Student: The target is a translation elongation factor EFTu/EF1A C-terminal domain-containing protein, possibly just one domain of it: MQQGGKKTIPINIKYYVITQPMKGKSGDISSWSLVLNVQRCELLEPDQRVGFGKAYFLVEDAPSFLLKKGFTMNIYEGSKLVGKAEVL

The starting design is a minibinder of 91 residues: GEGEVKVTPAPGAPGPPASEEEMYRRLMKDSSYSHIVMMELLMREGKLKKKQKKKFSRIFNRLFDKYKKKYGLKKEAFEKLMERIVKELKQ

Where do the two meet?

Tutor: Mainly along the target's strands. The binder's first strand and its flanking loops make backbone hydrogen bonds with target Gly51, Gly53 and Ala55, and with Val82, Lys84, Glu86 and Leu88. The binder's helices contribute little at the start. All structures and binding changes here are computed, and none has been checked by experiment. Each variant is made from the best design so far and compared with it.

Student: What does G1Q do at the binder's N-terminus?

Tutor: It is predicted to be harmless, with no real gain. Gly1 only grazes target Ala55, Tyr56, Ser64 and Leu67, and glutamine brushes much the same patch without forming a firm contact. The starting design stays.

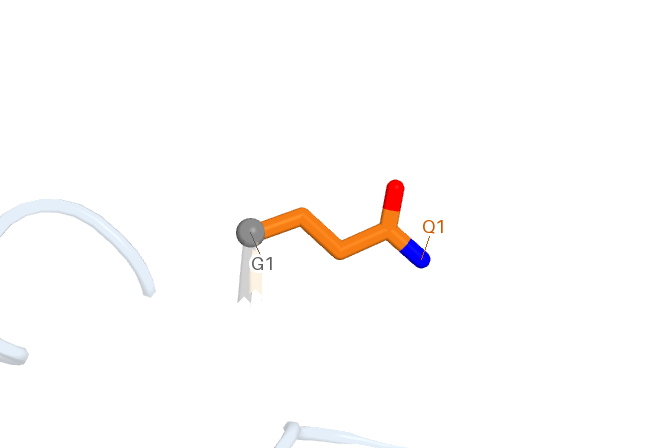
G1Q is shown with the old residue in gray and the new in orange; target residues would be blue, but none is near enough to draw. Throughout, dashed lines are the polar contacts of just the one model drawn; some don't hold up in repeat predictions, and the text doesn't count them.

Student: What about R26M, in the binder's first helix?

Tutor: Predicted binding is about the same. In this pose neither arginine nor methionine keeps a contact with the target, so the charge seems to matter little. Arg26 stays.

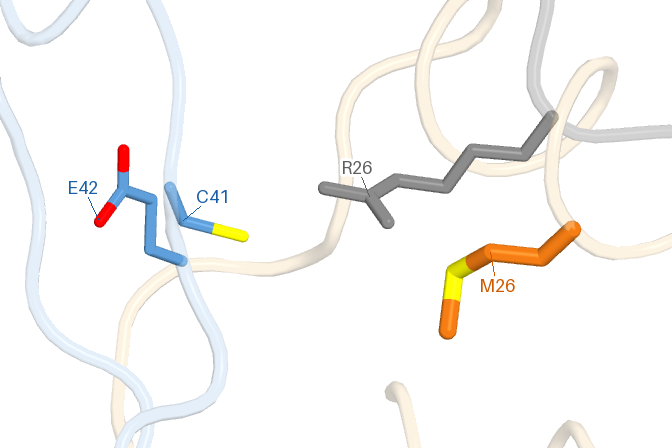
R26M is shown with target Cys41 and Glu42.

Student: And V5F, in the binder's first strand?

Tutor: This variant is predicted to bind far more tightly. Val5 lies against target Lys54, Ala55, Glu86 and Val87. Phenylalanine keeps all but Lys54, retains the backbone hydrogen bond with Gly53, and also reaches Leu67, Met73 and Ala85. Its ring probably fills a hydrophobic pocket for which valine is too short.

The pose shifts too. Binder Ala13 gains a hydrogen bond to target Gln48 and contact with Val82, and binder Pro14 gains a backbone bond with target Arg49. Binder Glu4 loses its packing and salt bridge with target Lys54. V5F is carried forward.

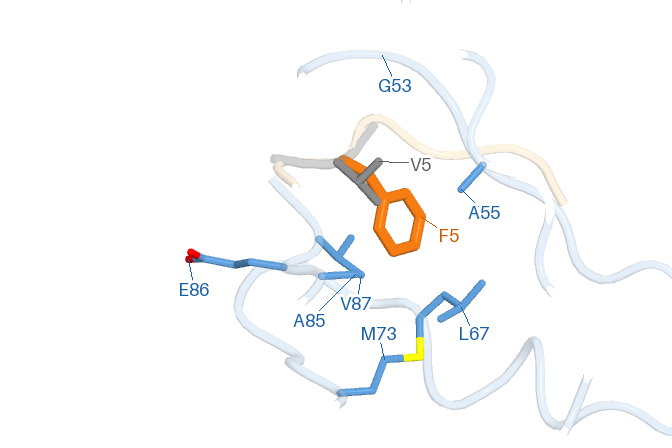
V5F is shown with target residues including Ala55, Leu67, Met73, Ala85 and Val87.

Student: How does G15Q fare, in the loop after that strand?

Tutor: It is predicted to be very harmful. Gly15 only skims target Tyr15 and Arg49, and with glutamine the binder cannot be placed reliably, so there are no new contacts to read. Glycine allows backbone shapes that other residues resist, and this loop may need one.

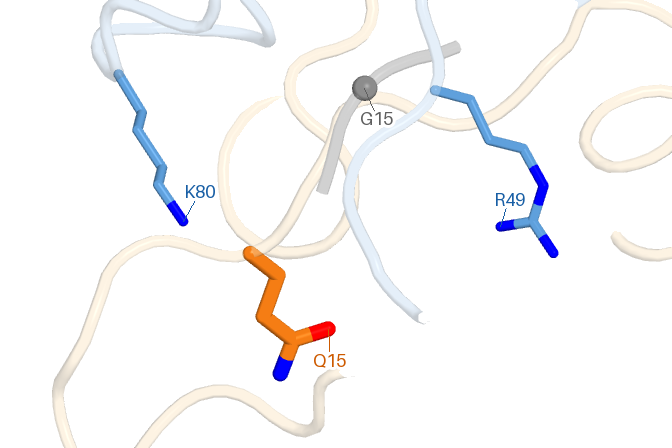
G15Q is overlaid on the earlier pose, with target Arg49 and Lys80.

Student: What does R26M do in the design carrying Phe5?

Tutor: Here it gives a far poorer predicted binder. In the shifted pose, Arg26 forms a salt bridge with target Glu77. Neutral methionine cannot do that, and the variant has no dependable pose. The same substitution can apparently cost nothing or a great deal, depending on whether the residue has joined the interface.

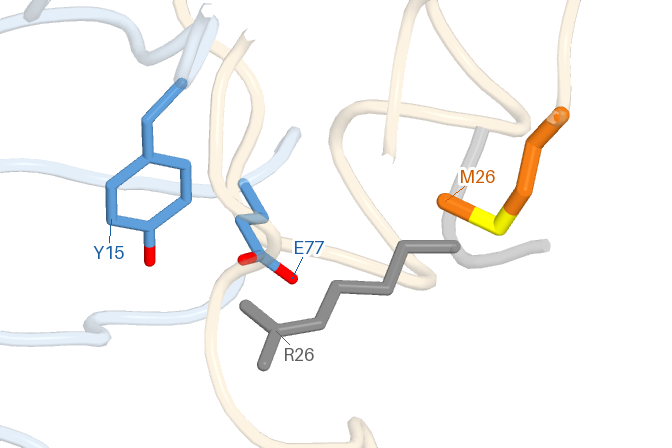
R26M is overlaid on the earlier pose, with target Tyr15 and Glu77.

Student: And R26K?

Tutor: It is predicted to bind much more weakly, and its placement is uncertain. Lysine keeps the positive charge, so charge alone does not replace arginine's link to target Glu77. Arginine's longer reach and broad hydrogen-bonding tip may be what count. Arg26 is retained.

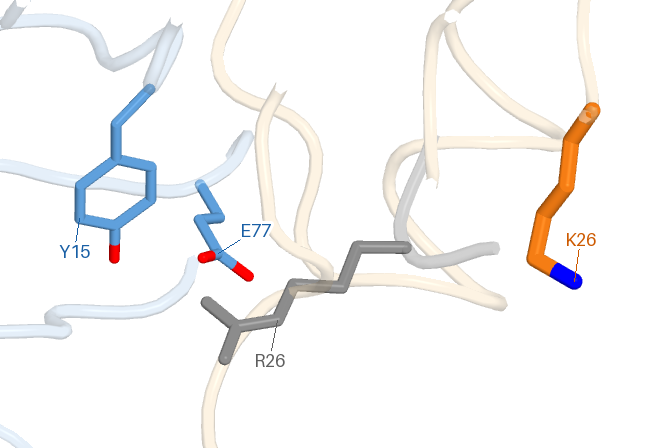
R26K is overlaid on the earlier pose, with target Tyr15 and Glu77.

Student: What happens with E40V, in the binder's second helix?

Tutor: Predicted binding falls sharply. Glu40 has no lasting target contact at this stage, and the valine variant yields no trustworthy complex, so contacts do not explain the loss. Valine's poor fit to helices is one possibility.

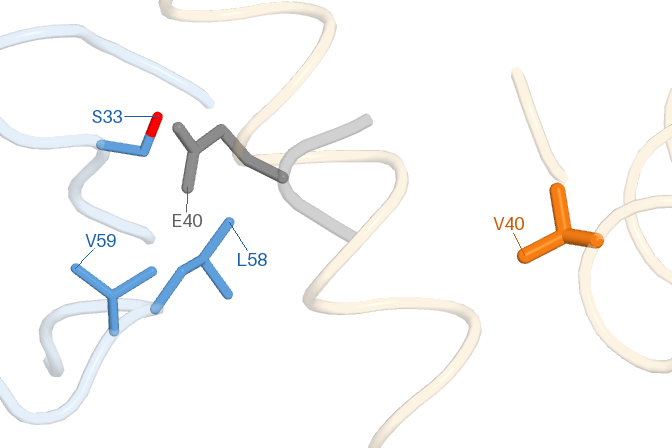
E40V is overlaid on the earlier pose, with target Ser33, Leu58 and Val59.

Student: And L41I, next door?

Tutor: This substitution is predicted to be strongly harmful. Leu41 rests against target Tyr16, whereas the isoleucine variant finds no clear position. The two residues are equally large and both hydrophobic, but isoleucine branches nearer the backbone, which may disturb the packing or the helix.

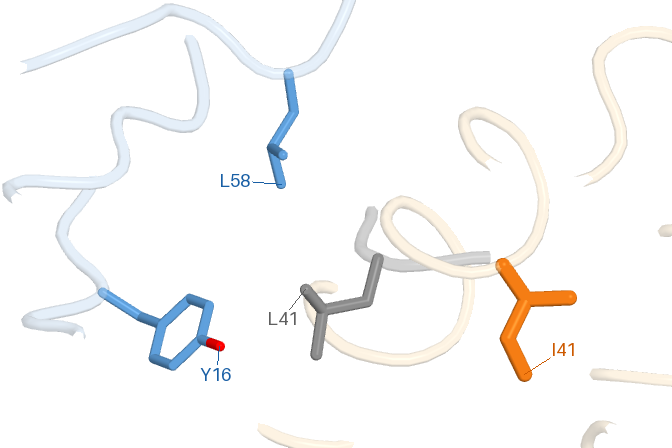
L41I is overlaid on the earlier pose, with target Tyr16 and Leu58.

Student: What about L41K?

Tutor: That is also a far poorer predicted binder, with no reliable pose. It puts a charged group where leucine meets the ring of target Tyr16. Together, the two variants suggest that both leucine's shape and its nonpolar character matter.

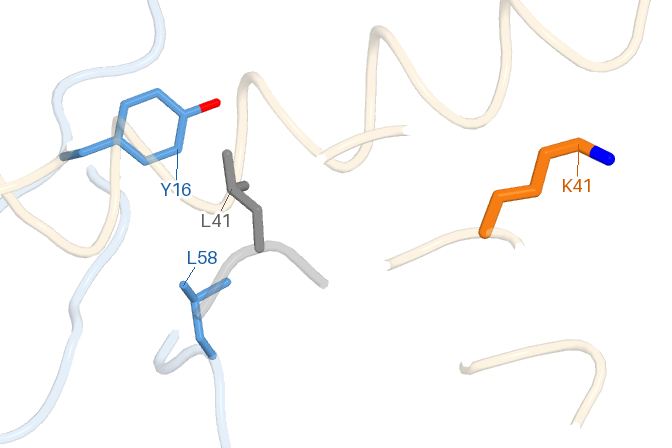
L41K is overlaid on the earlier pose, with target Tyr16 and Leu58.

Student: Back in the binder's loop, what does G15S do?

Tutor: It is predicted to weaken binding greatly, leaving the complex ill defined. Glycine's faint contacts with target Tyr15 and Arg49 hardly account for that. Since small serine fares as glutamine does, the loop may need glycine's backbone freedom or lack room for any side chain.

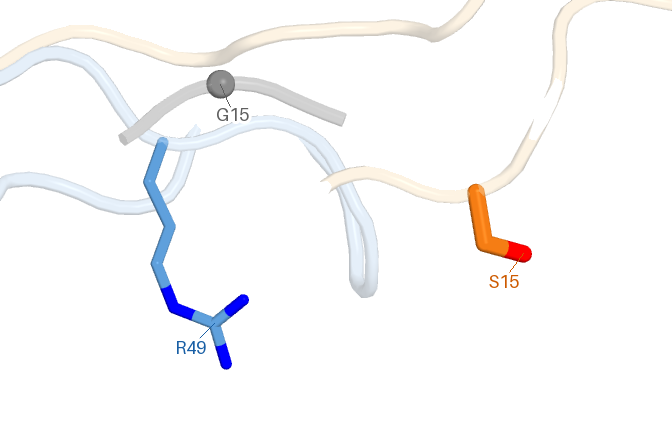
G15S is overlaid on the earlier pose, with target Arg49.

Student: How about E2R, near the binder's N-terminus?

Tutor: The variant is predicted to bind far more weakly. Glu2 only brushes target Lys54 and Ala55, and with arginine no convincing arrangement emerges. A positive charge near Lys54 could be repelled, though such light contact makes this a tentative explanation.

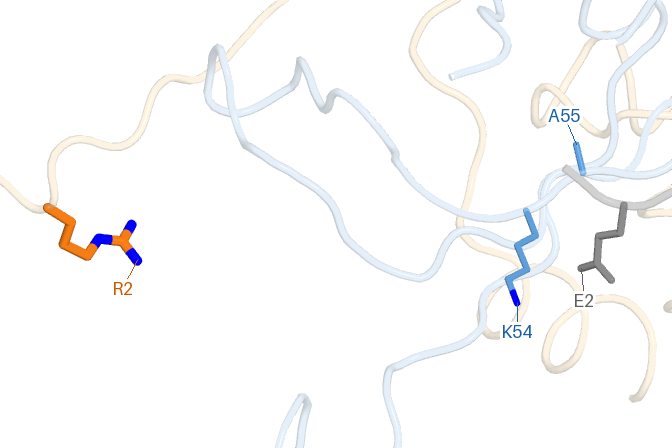
E2R is overlaid on the earlier pose, with target Lys54 and Ala55.

Student: And A10W, just past the binder's first strand?

Tutor: It is predicted to be very harmful. Ala10 nestles against target Leu81 and Val82 and shares a backbone hydrogen bond with Val82. The tryptophan variant cannot be positioned with confidence. Its bulk probably does not fit where the backbones run so close.

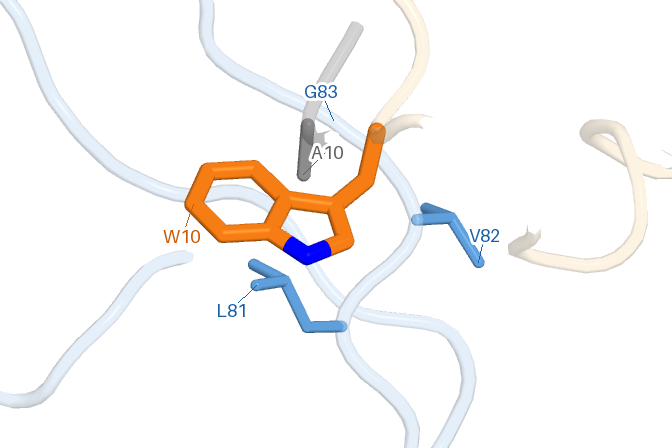
A10W is shown with target Leu81, Val82 and Gly83.

Student: What does G3L do, in the binder's opening loop?

Tutor: It makes a poorer predicted binder, though the drop is less severe. Leucine keeps glycine's backbone hydrogen bond with target Ala55 and adds contact with Leu67, while binder Glu4 regains packing against target Lys54. These gains do not explain the loss, which might reflect backbone strain. The best design so far still carries only V5F.

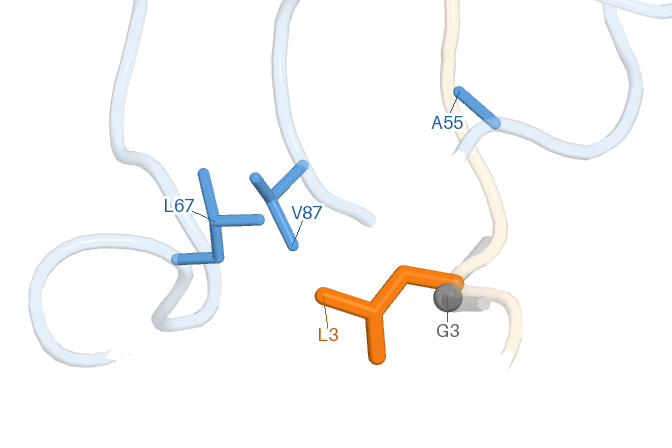
G3L is shown with target Ala55, Leu67 and Val87.

Student: What about Y33T, in the binder's second helix?

Tutor: It is predicted to be very helpful. Tyr33 has no stable target contact, whereas threonine hydrogen-bonds to the backbone of target Gly78. Further along the helix, the backbone of binder Ile36 gains a hydrogen bond to target Ser33, and binder Glu40 bonds to that serine's side chain and backbone. Replacing a bulky ring with a short polar side chain may let the helix settle onto the target. Y33T joins V5F.

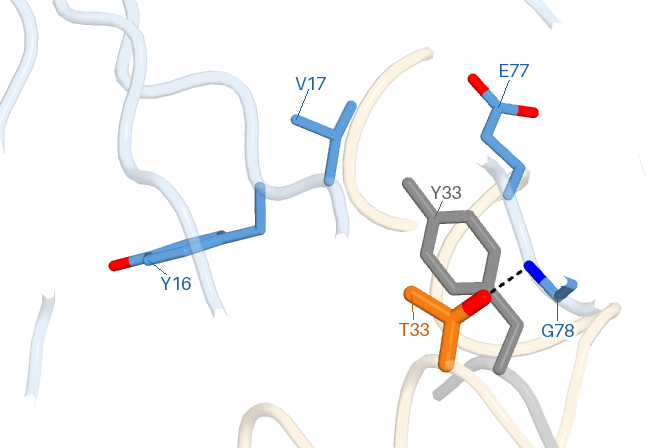
Y33T is shown with target Tyr16, Val17, Glu77 and Gly78.

Student: How does I36M fare, one turn along?

Tutor: Much weaker binding is predicted. Ile36 leans on target Ile18 while its backbone bonds to target Ser33, and the methionine variant has no well-defined pose. Methionine is hydrophobic too, but its flexible chain may hold this spot less firmly.

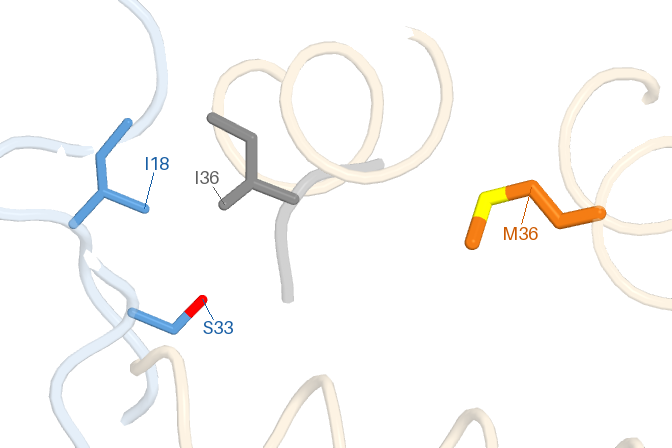
I36M is overlaid on the earlier pose, with target Ile18 and Ser33.

Student: And I36H?

Tutor: This one is a better predicted binder. Histidine preserves the contact with target Ile18 and the backbone bond to Ser33. It also meets target Ser31 and hydrogen-bonds to its backbone. A rigid ring that can both pack and bond seems to suit this partly polar patch, offering something neither isoleucine nor methionine can. I36H is carried forward with V5F and Y33T.

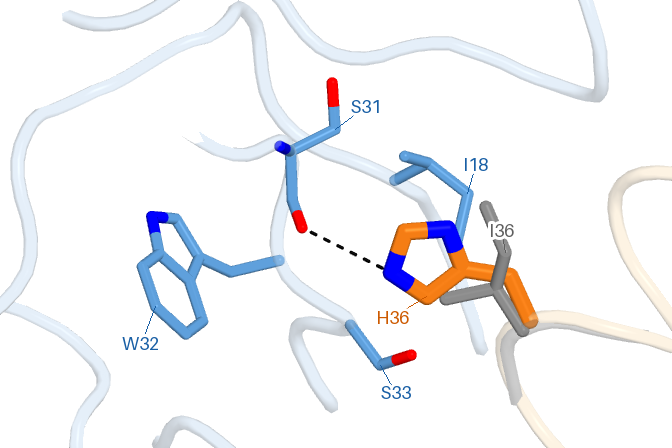
I36H is shown with target Ile18, Ser31, Trp32 and Ser33.

Student: What does R26Y do in the binder's first helix?

Tutor: It is predicted to be harmless, but no improvement. Arg26 forms its salt bridge with target Glu77 but also sits near the like charge of target Arg49. Tyrosine instead lies against target Tyr15 and Glu77 and hydrogen-bonds to the backbone of Tyr16. Binder Leu41 gains contact with Tyr16, while binder Thr33 loses contact with target Ile18 and binder His36 loses its bond to target Ser33.

The gains and losses seem to cancel. Tyrosine may supply replacement contacts that methionine and lysine could not, although those substitutions were made in earlier designs. Arg26 stays.

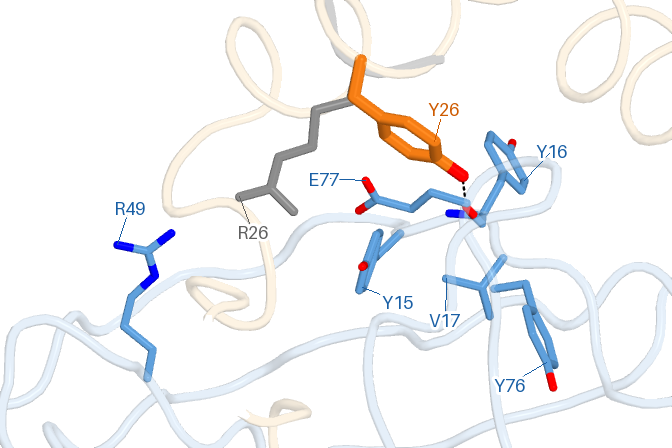
R26Y is shown with target residues including Tyr15, Tyr16, Arg49 and Glu77.

Student: And A13L, in the loop after the binder's first strand?

Tutor: Predicted binding is essentially unchanged. Leucine keeps alanine's backbone hydrogen bond to target Gln48 and its contact with Val82. It also reaches target Lys80, but binder Ala10 loses contact with target Leu81. That looks like an even trade, and Ala13 stays.

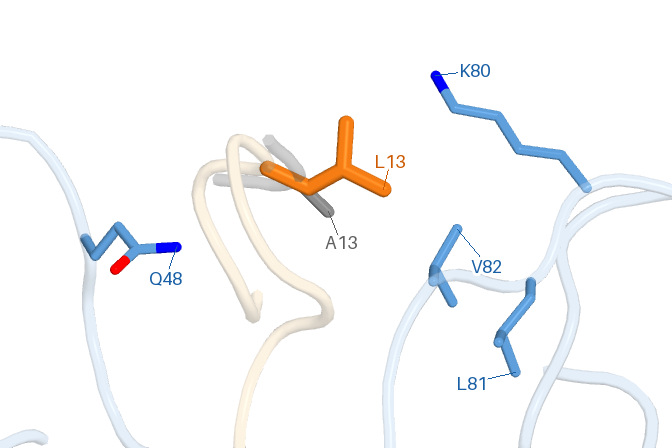
A13L is shown with target Gln48, Lys80, Leu81 and Val82.

Student: Which design is best overall?

Tutor: The one carrying V5F, Y33T and I36H. It is predicted to bind far more tightly than the starting design, and its interface is modelled with confidence. Its sequence is: GEGEFKVTPAPGAPGPPASEEEMYRRLMKDSSTSHHVMMELLMREGKLKKKQKKKFSRIFNRLFDKYKKKYGLKKEAFEKLMERIVKELKQ

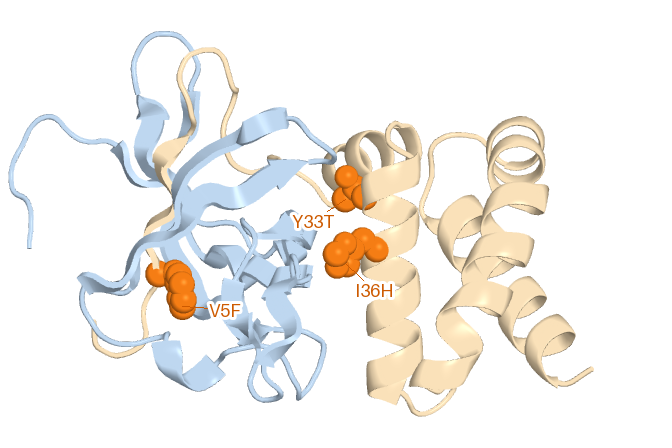
The whole final complex is shown with the target in pale blue, the binder in pale orange and the side chains from V5F, Y33T and I36H as orange spheres.

Student: So what does this target want from a binder?

Tutor: The predictions favor a strand and flanking residues, binder positions 4 to 10, whose backbone pairs with the target's strands. At position 5 they favor a large hydrophobic ring reaching target Leu67, Met73 and Ala85. Nearby they prefer small residues, with alanine at 10 and glycine at 3 and 15.

They also favor a second contact surface built from the binder's helices. That means short, polar threonine at 33 for the backbone of target Gly78, and histidine at 36 for target Ile18 and Ser31. Glutamate at 40 bonds to target Ser33, and leucine at 41 ends up against target Leu58. Position 26 is served by arginine paired with target Glu77, or about equally by tyrosine with its own contacts.

The predictions argue against added bulk at binder positions 3, 10 and 15, arginine at 2, valine at 40 and lysine at 41. Once the helices engage the target, they also disfavor methionine at 26, and even substitutions as mild-looking as R26K, I36M and L41I.